# Nanobody mutations against a bacterial chemoreceptor zinc-binding domain-containing protein

Target sequence: MNDSEKKEKINAAISAHFAWFGRIKNAIATGKSEFNPDVVKADSKCEFGQWIYSDMRGMCPNEKVFQDIRTTHAEFHKLASEALSMALSGQQAAATNEIAPSGKLTILSGKLVLLLRQL

Starting nanobody, numbered sequentially along the chain: QVQLVESGGGLVQAGASLRLSCAASGSLLSSVMAFIGWYRQAPGKQRELVAAILWSGALTNYADSVKGRFTISRDRAKNMVYLQMNSLKPEDTAVYYCNFYVVVGGEVEESWGQGTQVTVSS

A model of the two together, with the target as the first chain:
């Protein structure tokens, strides 16, 4: 994979995961979602997760960076699932806190961005 | 596009302190998902992260080599980012670059300053 292709995949991964903020916000506003929290929880099913569990390890500068990407991504899916569940179960204030500028999902997204910039 | 201007570099003795400043201006500074950071590049080495801060202030990150010695901060009212560098070592010698990295509407925008030289003599 050349540097242009790598940058494109990284940007696509960032964009796809930031889309969850909009989806959760919509679920907060409507109480409904087309997404199932149990499915969202699985970090291996998205395109970025498939990349992590295929050939990303060899592209990382060391094993620590790879494991930090993998675990941060898995925790992102866990927290996105939890925020979506809160929104769908009438816990709108709790879900809103997760996606706030200082919220847990926002911090994990930031950590993931910083890790991906090491590739 | 964000414009970035660094200042505060110079020549100092080992053990001294410096404070780098980065003045940021431009249309994307209002983005809620924006990182401002400091990178450095020593001669013959790749550019490396030194410290980064989420513009909200909720997240800071430091390279292991600078933890406990360097502190990143920002002043949102003045659109300034600072790097306080204490207990400087000769291995901290590098050109230090301010970097702005933002995600808006699924798009990544990135800007770099011109760099400021920091030289630490033994």
């Amino acid at each position: 994979m050349n540097d242009s292709e790598k940058k494109e995949k990284i940007n696509a991964a960032i964009s796809a995961h930031f889309a969850w903020f909009g989806r959760i916000k919509n679920a907060i506003a409507t109480g409904k979602s087309e997404f199932n929290p149990d499915v969202v929880k699985a970090d291996s099913k998205c395109e970025f997760g498939q990349w992590i569990y295929s050939d990303m390890r060899g592209m990382c500068p060391n094993e620590k960076v790879f494991q930090d990407i993998r675990t941060t991504h898995a925790e992102f899916h866990k927290l996105a699932s939890e925020a979506l569940s809160m929104a769908l179960s009438g816990q709108q204030a709790a879900a809103t806190n997760e996606i706030a500028p200082s919220g847990k999902l926002t911090i994990l997204s930031g950590k993931l961005v910083l890790l991906l910039r090491q590739l | 596009q964000v414009q970035l201007v660094e200042s505060g570099g110079g020549l100092v003795q080992a053990g001294a302190s410096l404070r780098l400043s980065c003045a940021a201006s431009g249309s994307l500074l209002s983005s809620v998902m924006a990182f401002i950071g400091w990178y450095r590049q020593a001669p013959g080495k790749q550019r490396e992260l030194v410290a980064a801060i989420l513009w909200s202030g909720a997240l800071t990150n430091y390279a292991d080599s600078v933890k406990g010695r360097f502190t990143i901060s920002r002043d949102r009212a003045k659109n300034m980012v600072y790097l306080q560098m204490n207990s400087l070592k000769p291995e901290d010698t590098a050109v230090y670059y301010c970097n702005f990295y933002v995600v808006v509407g699924g798009e990544v925008e990135e800007s770099w300053g011109q760099g400021t030289q920091v030289t630490v003599s033994s």

All structures and binding effects here are inferred by computation, not observed in experiments.

## CDR1 and CDR2 contacts

Design 1. What do the nanobody mutations p.Ala58Gly and p.Asn61Ser do to affinity?

Result: They leave predicted affinity about unchanged, so the starting nanobody remains the parent. Removing the methyl group at 58 gives up packing against target Ser102 and Ile107. Ser61 stays against target Leu114 and adds a hydrogen bond to target Gln118, so gains and losses may cancel.

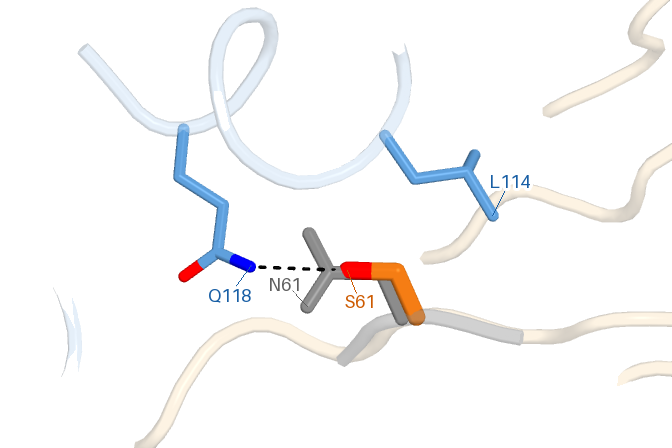
Mutation p.Asn61Ser near target Leu114 and Gln118, with the parent overlaid on the new pose, the old side chain gray, the new one orange and target residues blue. Here and below, any dashes link polar atoms that lie close in one sampled model; some don't hold up in repeat predictions, and the text doesn't count them.

Design 2. Does p.Met33Ile strengthen or weaken the complex?

Result: It is predicted to do neither, and is dropped. Both hydrophobic side chains rest against target Phe18 and Thr106; the branched isoleucine reaches nothing new.

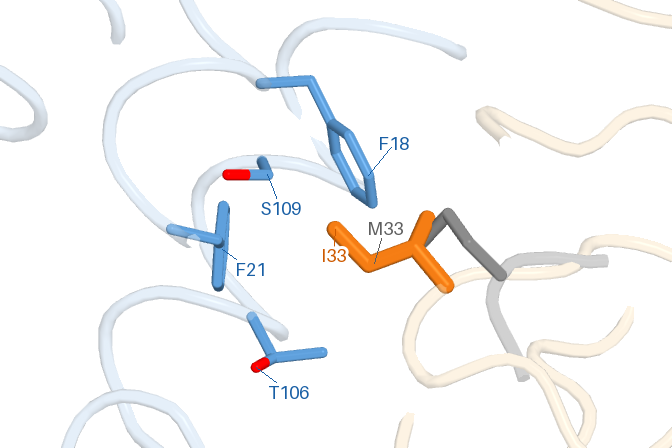
Mutation p.Met33Ile with target Phe18, Phe21, Thr106 and Ser109.

## CDR3 position 101 and the CDR2 strand

Design 3. Is the variant with p.Leu54Trp and p.Tyr101His going to bind worse?

Result: Yes, far worse by prediction, and the parent stands. The parent's Leu54 only grazes target Pro101 and Thr106, while its Tyr101 lies against target Ile14, Val113 and Arg117. The variant cannot be placed reliably, so its contacts are unknown. Either the bulky tryptophan or the smaller, more polar histidine could be responsible.

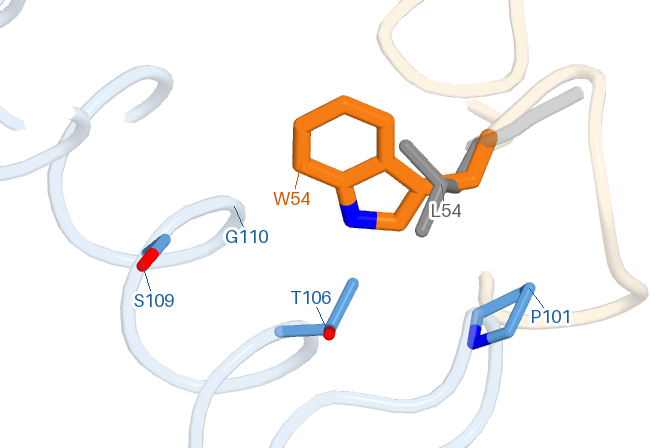
Mutation p.Leu54Trp, overlaid on the parent's pose, with target Pro101, Thr106, Ser109 and Gly110.

Design 4. Is p.Tyr101Arg a gain-of-affinity mutation?

Result: No, it greatly reduces predicted affinity and is discarded. No dependable binding arrangement emerges. Arginine probably suits this site poorly because it replaces a flat ring with a flexible, positively charged chain, beside the target's hydrophobic Ile14 and Val113 and its likewise positive Arg117.

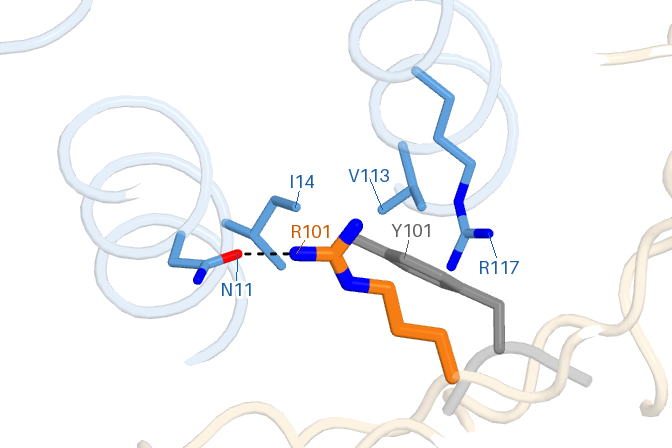
Mutation p.Tyr101Arg with target Asn11, Ile14, Val113 and Arg117.

Design 5. How does binding fare with p.Ala52Val and p.Tyr101Arg?

Result: Predicted binding is severely impaired, and neither mutation is kept. The parent's Ala52 just brushes target Leu114, and the variant's placement is uncertain. Arg101 alone causes a large loss, so all we learn about Val52 is that it offers no rescue.

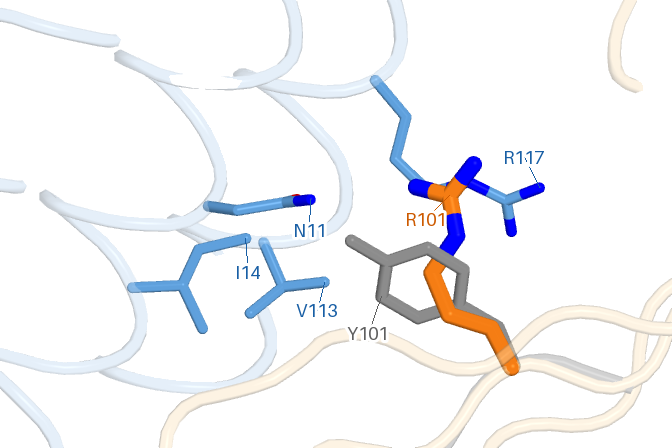
Mutation p.Tyr101Arg, overlaid on the parent's pose, with target Asn11, Ile14, Val113 and Arg117.

## The helical surface around target Phe18

Design 6. What do p.Met33Phe and p.Gly106Val do to affinity?

Result: They raise predicted affinity greatly, and this design becomes the parent. Phe33 keeps methionine's contacts with target Phe18 and Thr106 and extends to Phe21, Ser109 and Gly110. Its broad ring plausibly suits a surface made of aromatic and small residues. Val106 preserves the backbone hydrogen bond to target Ser15 and adds packing against target Ser15 and Ala19, which glycine has no side chain to provide. The two mutations share the credit.

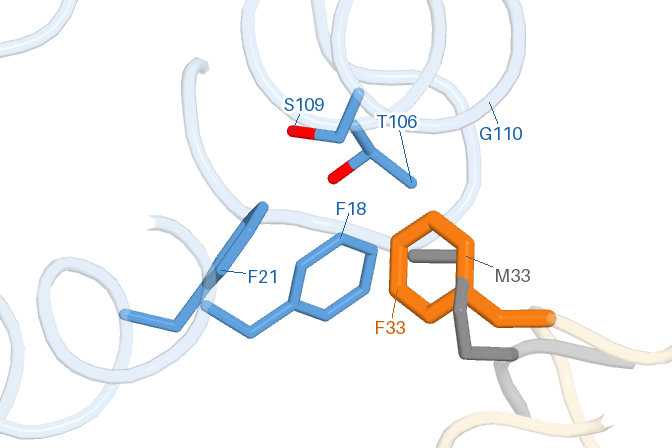
Mutation p.Met33Phe with target Phe18, Phe21, Thr106, Ser109 and Gly110.

Design 7. Do p.Phe33Met and p.Tyr101Phe strengthen or weaken the complex?

Result: They weaken it greatly in the prediction, so the parent is retained. Met33 no longer reaches target Phe21. Phe101 still lies against target Ile14, Val113 and Arg117, but lacks the hydroxyl with which this parent's Tyr101 bonds to target Asn11. This design alone cannot apportion the loss.

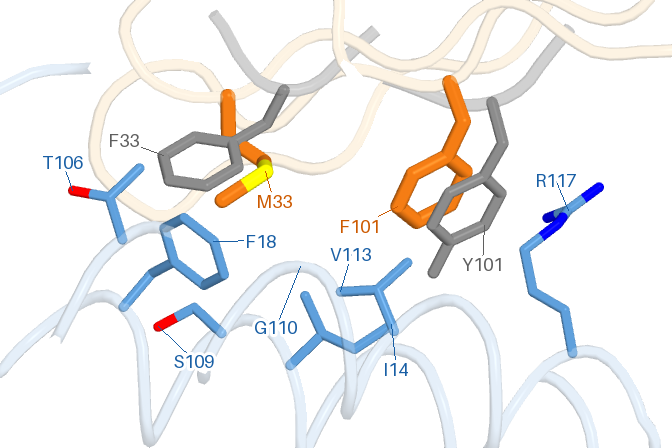
Mutations p.Phe33Met and p.Tyr101Phe with target Ile14, Phe18, Thr106, Val113 and Arg117.

## The target's Pro101 loop and Asn11 helix

Design 8. Is the p.Gly57Tyr variant going to bind worse?

Result: No, it is predicted to bind better, and it becomes the parent. Gly57, in CDR2, has no consistent contact with the target. Tyrosine packs against target Pro101 and Ile107 and hydrogen bonds to that proline's backbone. The gain probably comes from engaging surface that glycine cannot reach.

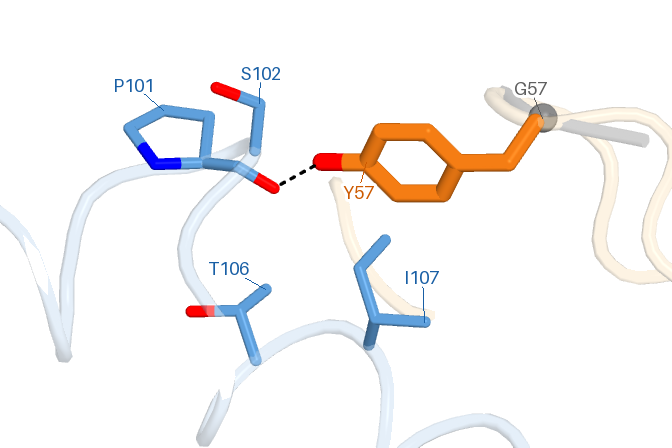
Mutation p.Gly57Tyr with target Pro101, Ser102, Thr106 and Ile107.

Design 9. Do p.Ile53Trp and p.Val106Met bring a gain of affinity?

Result: No, they reduce predicted affinity and are dropped. Trp53, like isoleucine, hardly meets target Leu114, so its bulk adds little contact. Met106 keeps the backbone bond to target Ser15 and the contact with target Ala19, but stops packing against the serine. Compact valine may fit better, though either mutation could cause the loss.

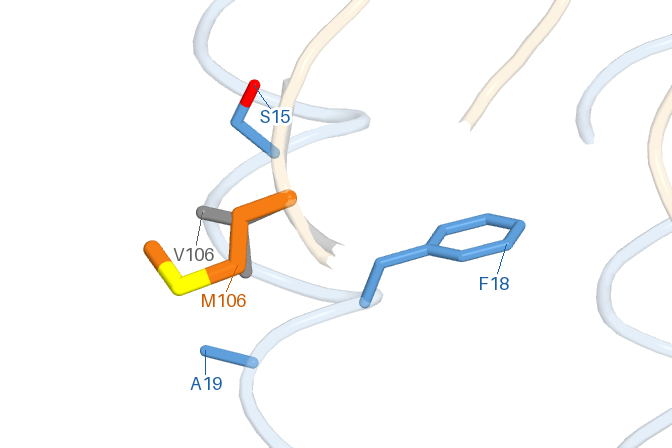
Mutation p.Val106Met with target Ser15, Phe18 and Ala19.

Design 10. How does binding fare with p.Tyr57Phe?

Result: Predicted binding is about unchanged, and Tyr57 stays. Phenylalanine gives up the hydrogen bond to target Pro101 and the packing against target Pro101 and Ile107, settling against target Ser102 instead. This suggests that a ring touching the loop matters more than the hydroxyl does.

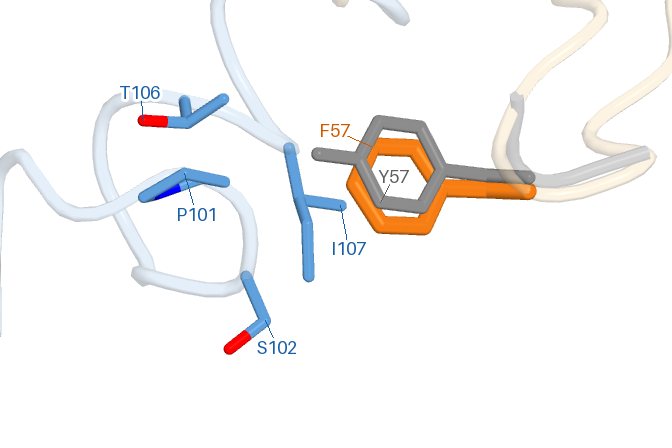
Mutation p.Tyr57Phe with target Pro101, Ser102, Thr106 and Ile107.

Design 11. What does p.Val108Ile do to affinity?

Result: It raises predicted affinity, and this design becomes the parent. Val108, in CDR3, only skims target Asn11, Ile14 and Ser15. With one more carbon, isoleucine packs against target Asn11 and Ile14, apparently closing a small gap, although the binder's Val103 loses its own contact with that Ile14.

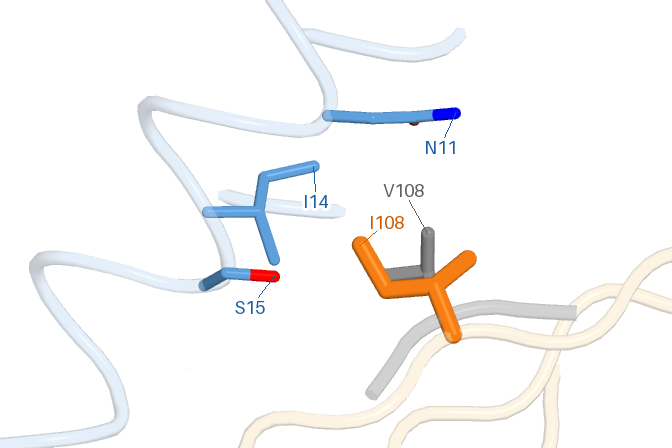
Mutation p.Val108Ile with target Asn11, Ile14 and Ser15.

## Along the target helix from Ile107 to Arg117

Design 12. Does p.Tyr101Arg strengthen or weaken the complex in this parent?

Result: It is predicted to weaken it greatly and is discarded. The parent's Tyr101 hydrogen bonds to target Asn11 and packs against target Asn11, Ile14, Val113 and Arg117. With arginine there is no trustworthy pose, so the gains elsewhere do not seem to compensate for disturbing this site.

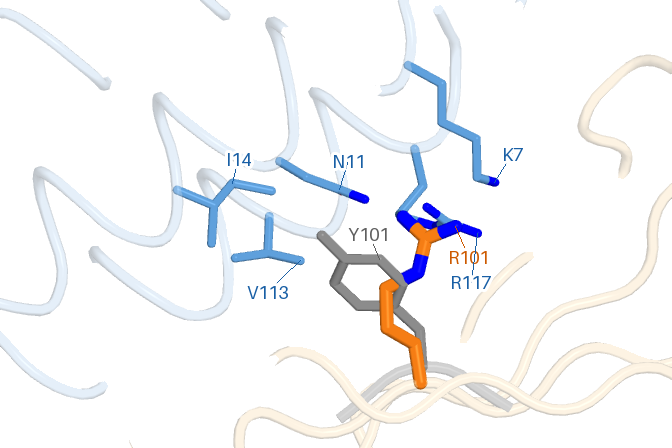
Mutation p.Tyr101Arg, overlaid on the parent's pose, with target Lys7, Asn11, Ile14, Val113 and Arg117.

Design 13. Is the p.Tyr57His variant going to bind worse?

Result: No, it is expected to bind about equally, and the parent stands. Histidine preserves both the hydrogen bond to the backbone of target Pro101 and the packing against target Ile107. Position 57 thus appears to accept rings of quite different polarity.

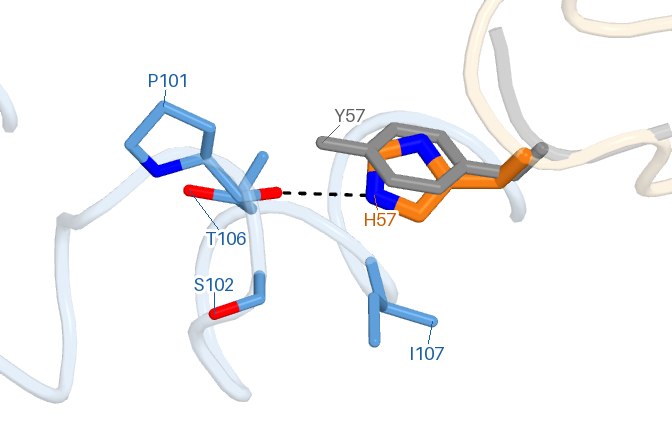
Mutation p.Tyr57His with target Pro101, Ser102, Thr106 and Ile107.

Design 14. Do p.Leu59Phe and p.Tyr101Arg bring a gain of affinity?

Result: No, predicted affinity falls sharply, and both are dropped. The parent's Leu59 rests on target Leu114, but the variant's contacts cannot be established. Arg101 is enough to explain the loss, leaving the effect of Phe59 unknown.

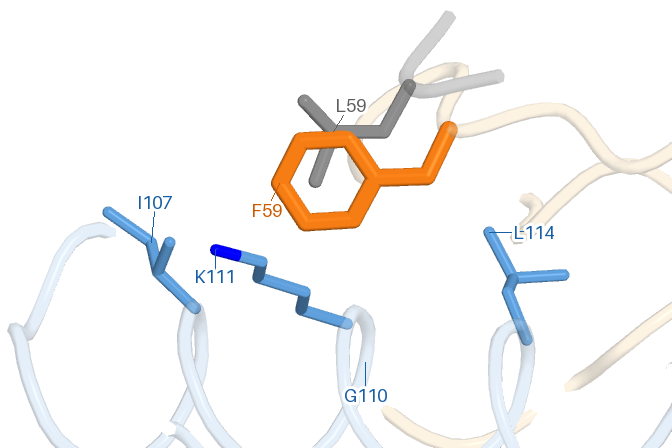
Mutation p.Leu59Phe with target Ile107, Gly110, Lys111 and Leu114.

Design 15. How does binding fare with p.Phe35Met and p.Tyr101Met?

Result: Predicted binding is severely impaired, so the parent is retained. Met35 holds target Val113 and Leu114 but loses Gly110. Met101 holds target Val113 and Arg117 but loses Ile14 and Asn11, including the hydrogen bond. Flexible chains may cover this surface less well than rings, though the two effects cannot be separated.

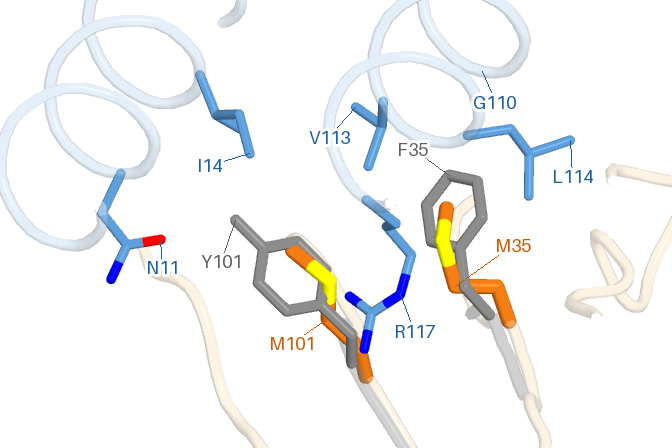
Mutations p.Phe35Met and p.Tyr101Met with target Asn11, Ile14, Gly110, Val113, Leu114 and Arg117.

Design 16. What does p.Leu59Trp do to affinity?

Result: It lowers predicted affinity and is not kept. Tryptophan leaves target Leu114 for target Ile107, while the binder's Tyr57 loses its contact with that isoleucine. The large ring seems to give up a good leucine pairing only to displace a neighbor.

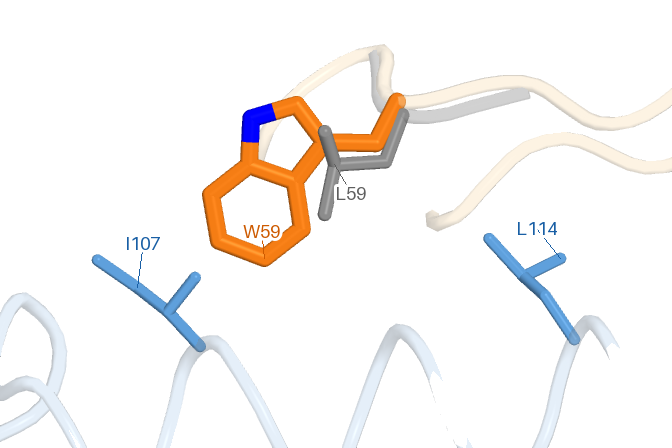
Mutation p.Leu59Trp with target Ile107 and Leu114.

Design 17. Do p.Phe35Ile and p.Tyr101Phe strengthen or weaken the complex?

Result: They do neither in the prediction, and the parent stands. Ile35 keeps target Val113 and Leu114 and trades Gly110 for Arg117. Phe101 loses target Asn11 but retains Ile14, Val113 and Arg117. The tyrosine hydroxyl therefore looks dispensable, at least alongside Ile35. This points to p.Phe33Met as the likelier cause of the loss in design 7, although the parents differ.

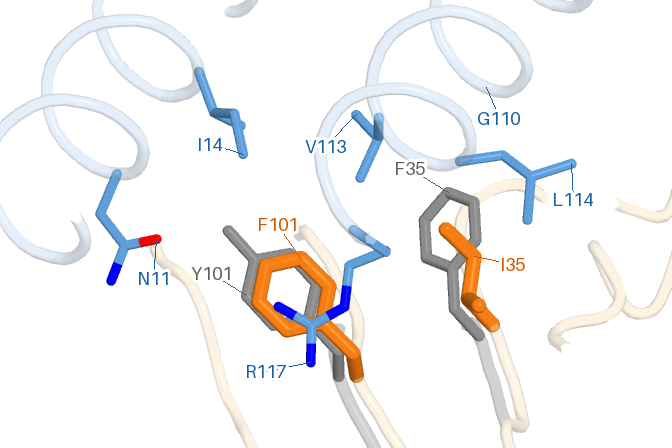
Mutations p.Phe35Ile and p.Tyr101Phe with target Asn11, Ile14, Gly110, Val113, Leu114 and Arg117.

## The whole interface

The best design is design 11, which carries p.Met33Phe, p.Gly57Tyr, p.Gly106Val and p.Val108Ile. It is predicted to bind far better than the starting nanobody, with a confidently modelled interface.

Its sequence: QVQLVESGGGLVQAGASLRLSCAASGSLLSSVFAFIGWYRQAPGKQRELVAAILWSYALTNYADSVKGRFTISRDRAKNMVYLQMNSLKPEDTAVYYCNFYVVVGVEIEESWGQGTQVTVSS

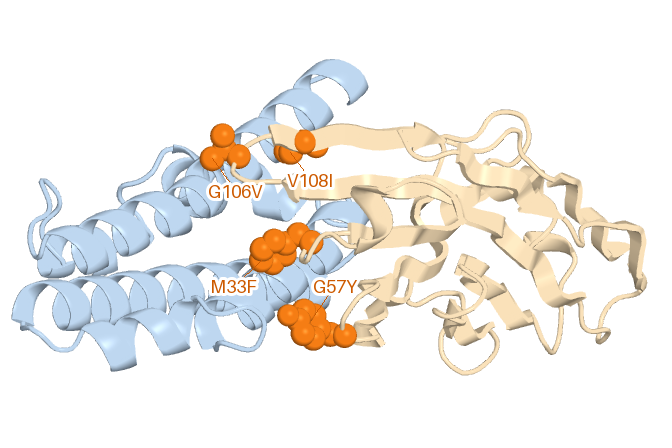
The whole final complex, with the target pale blue, the binder pale orange and the side chains that differ from the start as orange spheres.

## What this target wants from a binder

The predictions favor aromatic and hydrophobic coverage of the target's helices. Binder position 101 appears central and suits tyrosine, or phenylalanine alongside Ile35, against target Ile14, Val113 and Arg117. Position 33 favors phenylalanine against target Phe18 and Phe21. Position 35 is served by phenylalanine, or isoleucine alongside Phe101, over target Val113 and Leu114.

Around these, the predictions favor a ring at binder position 57 by the target's Pro101 loop, with tyrosine, phenylalanine and histidine about equal. Medium aliphatic side chains suit the other sites: leucine at 59 against target Leu114, valine at 106 against target Ala19, and isoleucine at 108 against target Asn11 and Ile14.

In the modelled complex, the binder's Tyr39 and Asn99 hydrogen bond to target Arg117, its Glu110 forms salt bridges with target Arg117 and Lys7, and its backbone at 106 bonds to target Ser15. These polar contacts look worth preserving, though none is tested directly.

The predictions argue most clearly against arginine at binder position 101 and also against tryptophan at 59. Histidine or methionine at 101, methionine at 35 or 106, and tryptophan at 53 or 54 deserve caution, but each appears only in a losing pair of mutations, so its own effect remains uncertain.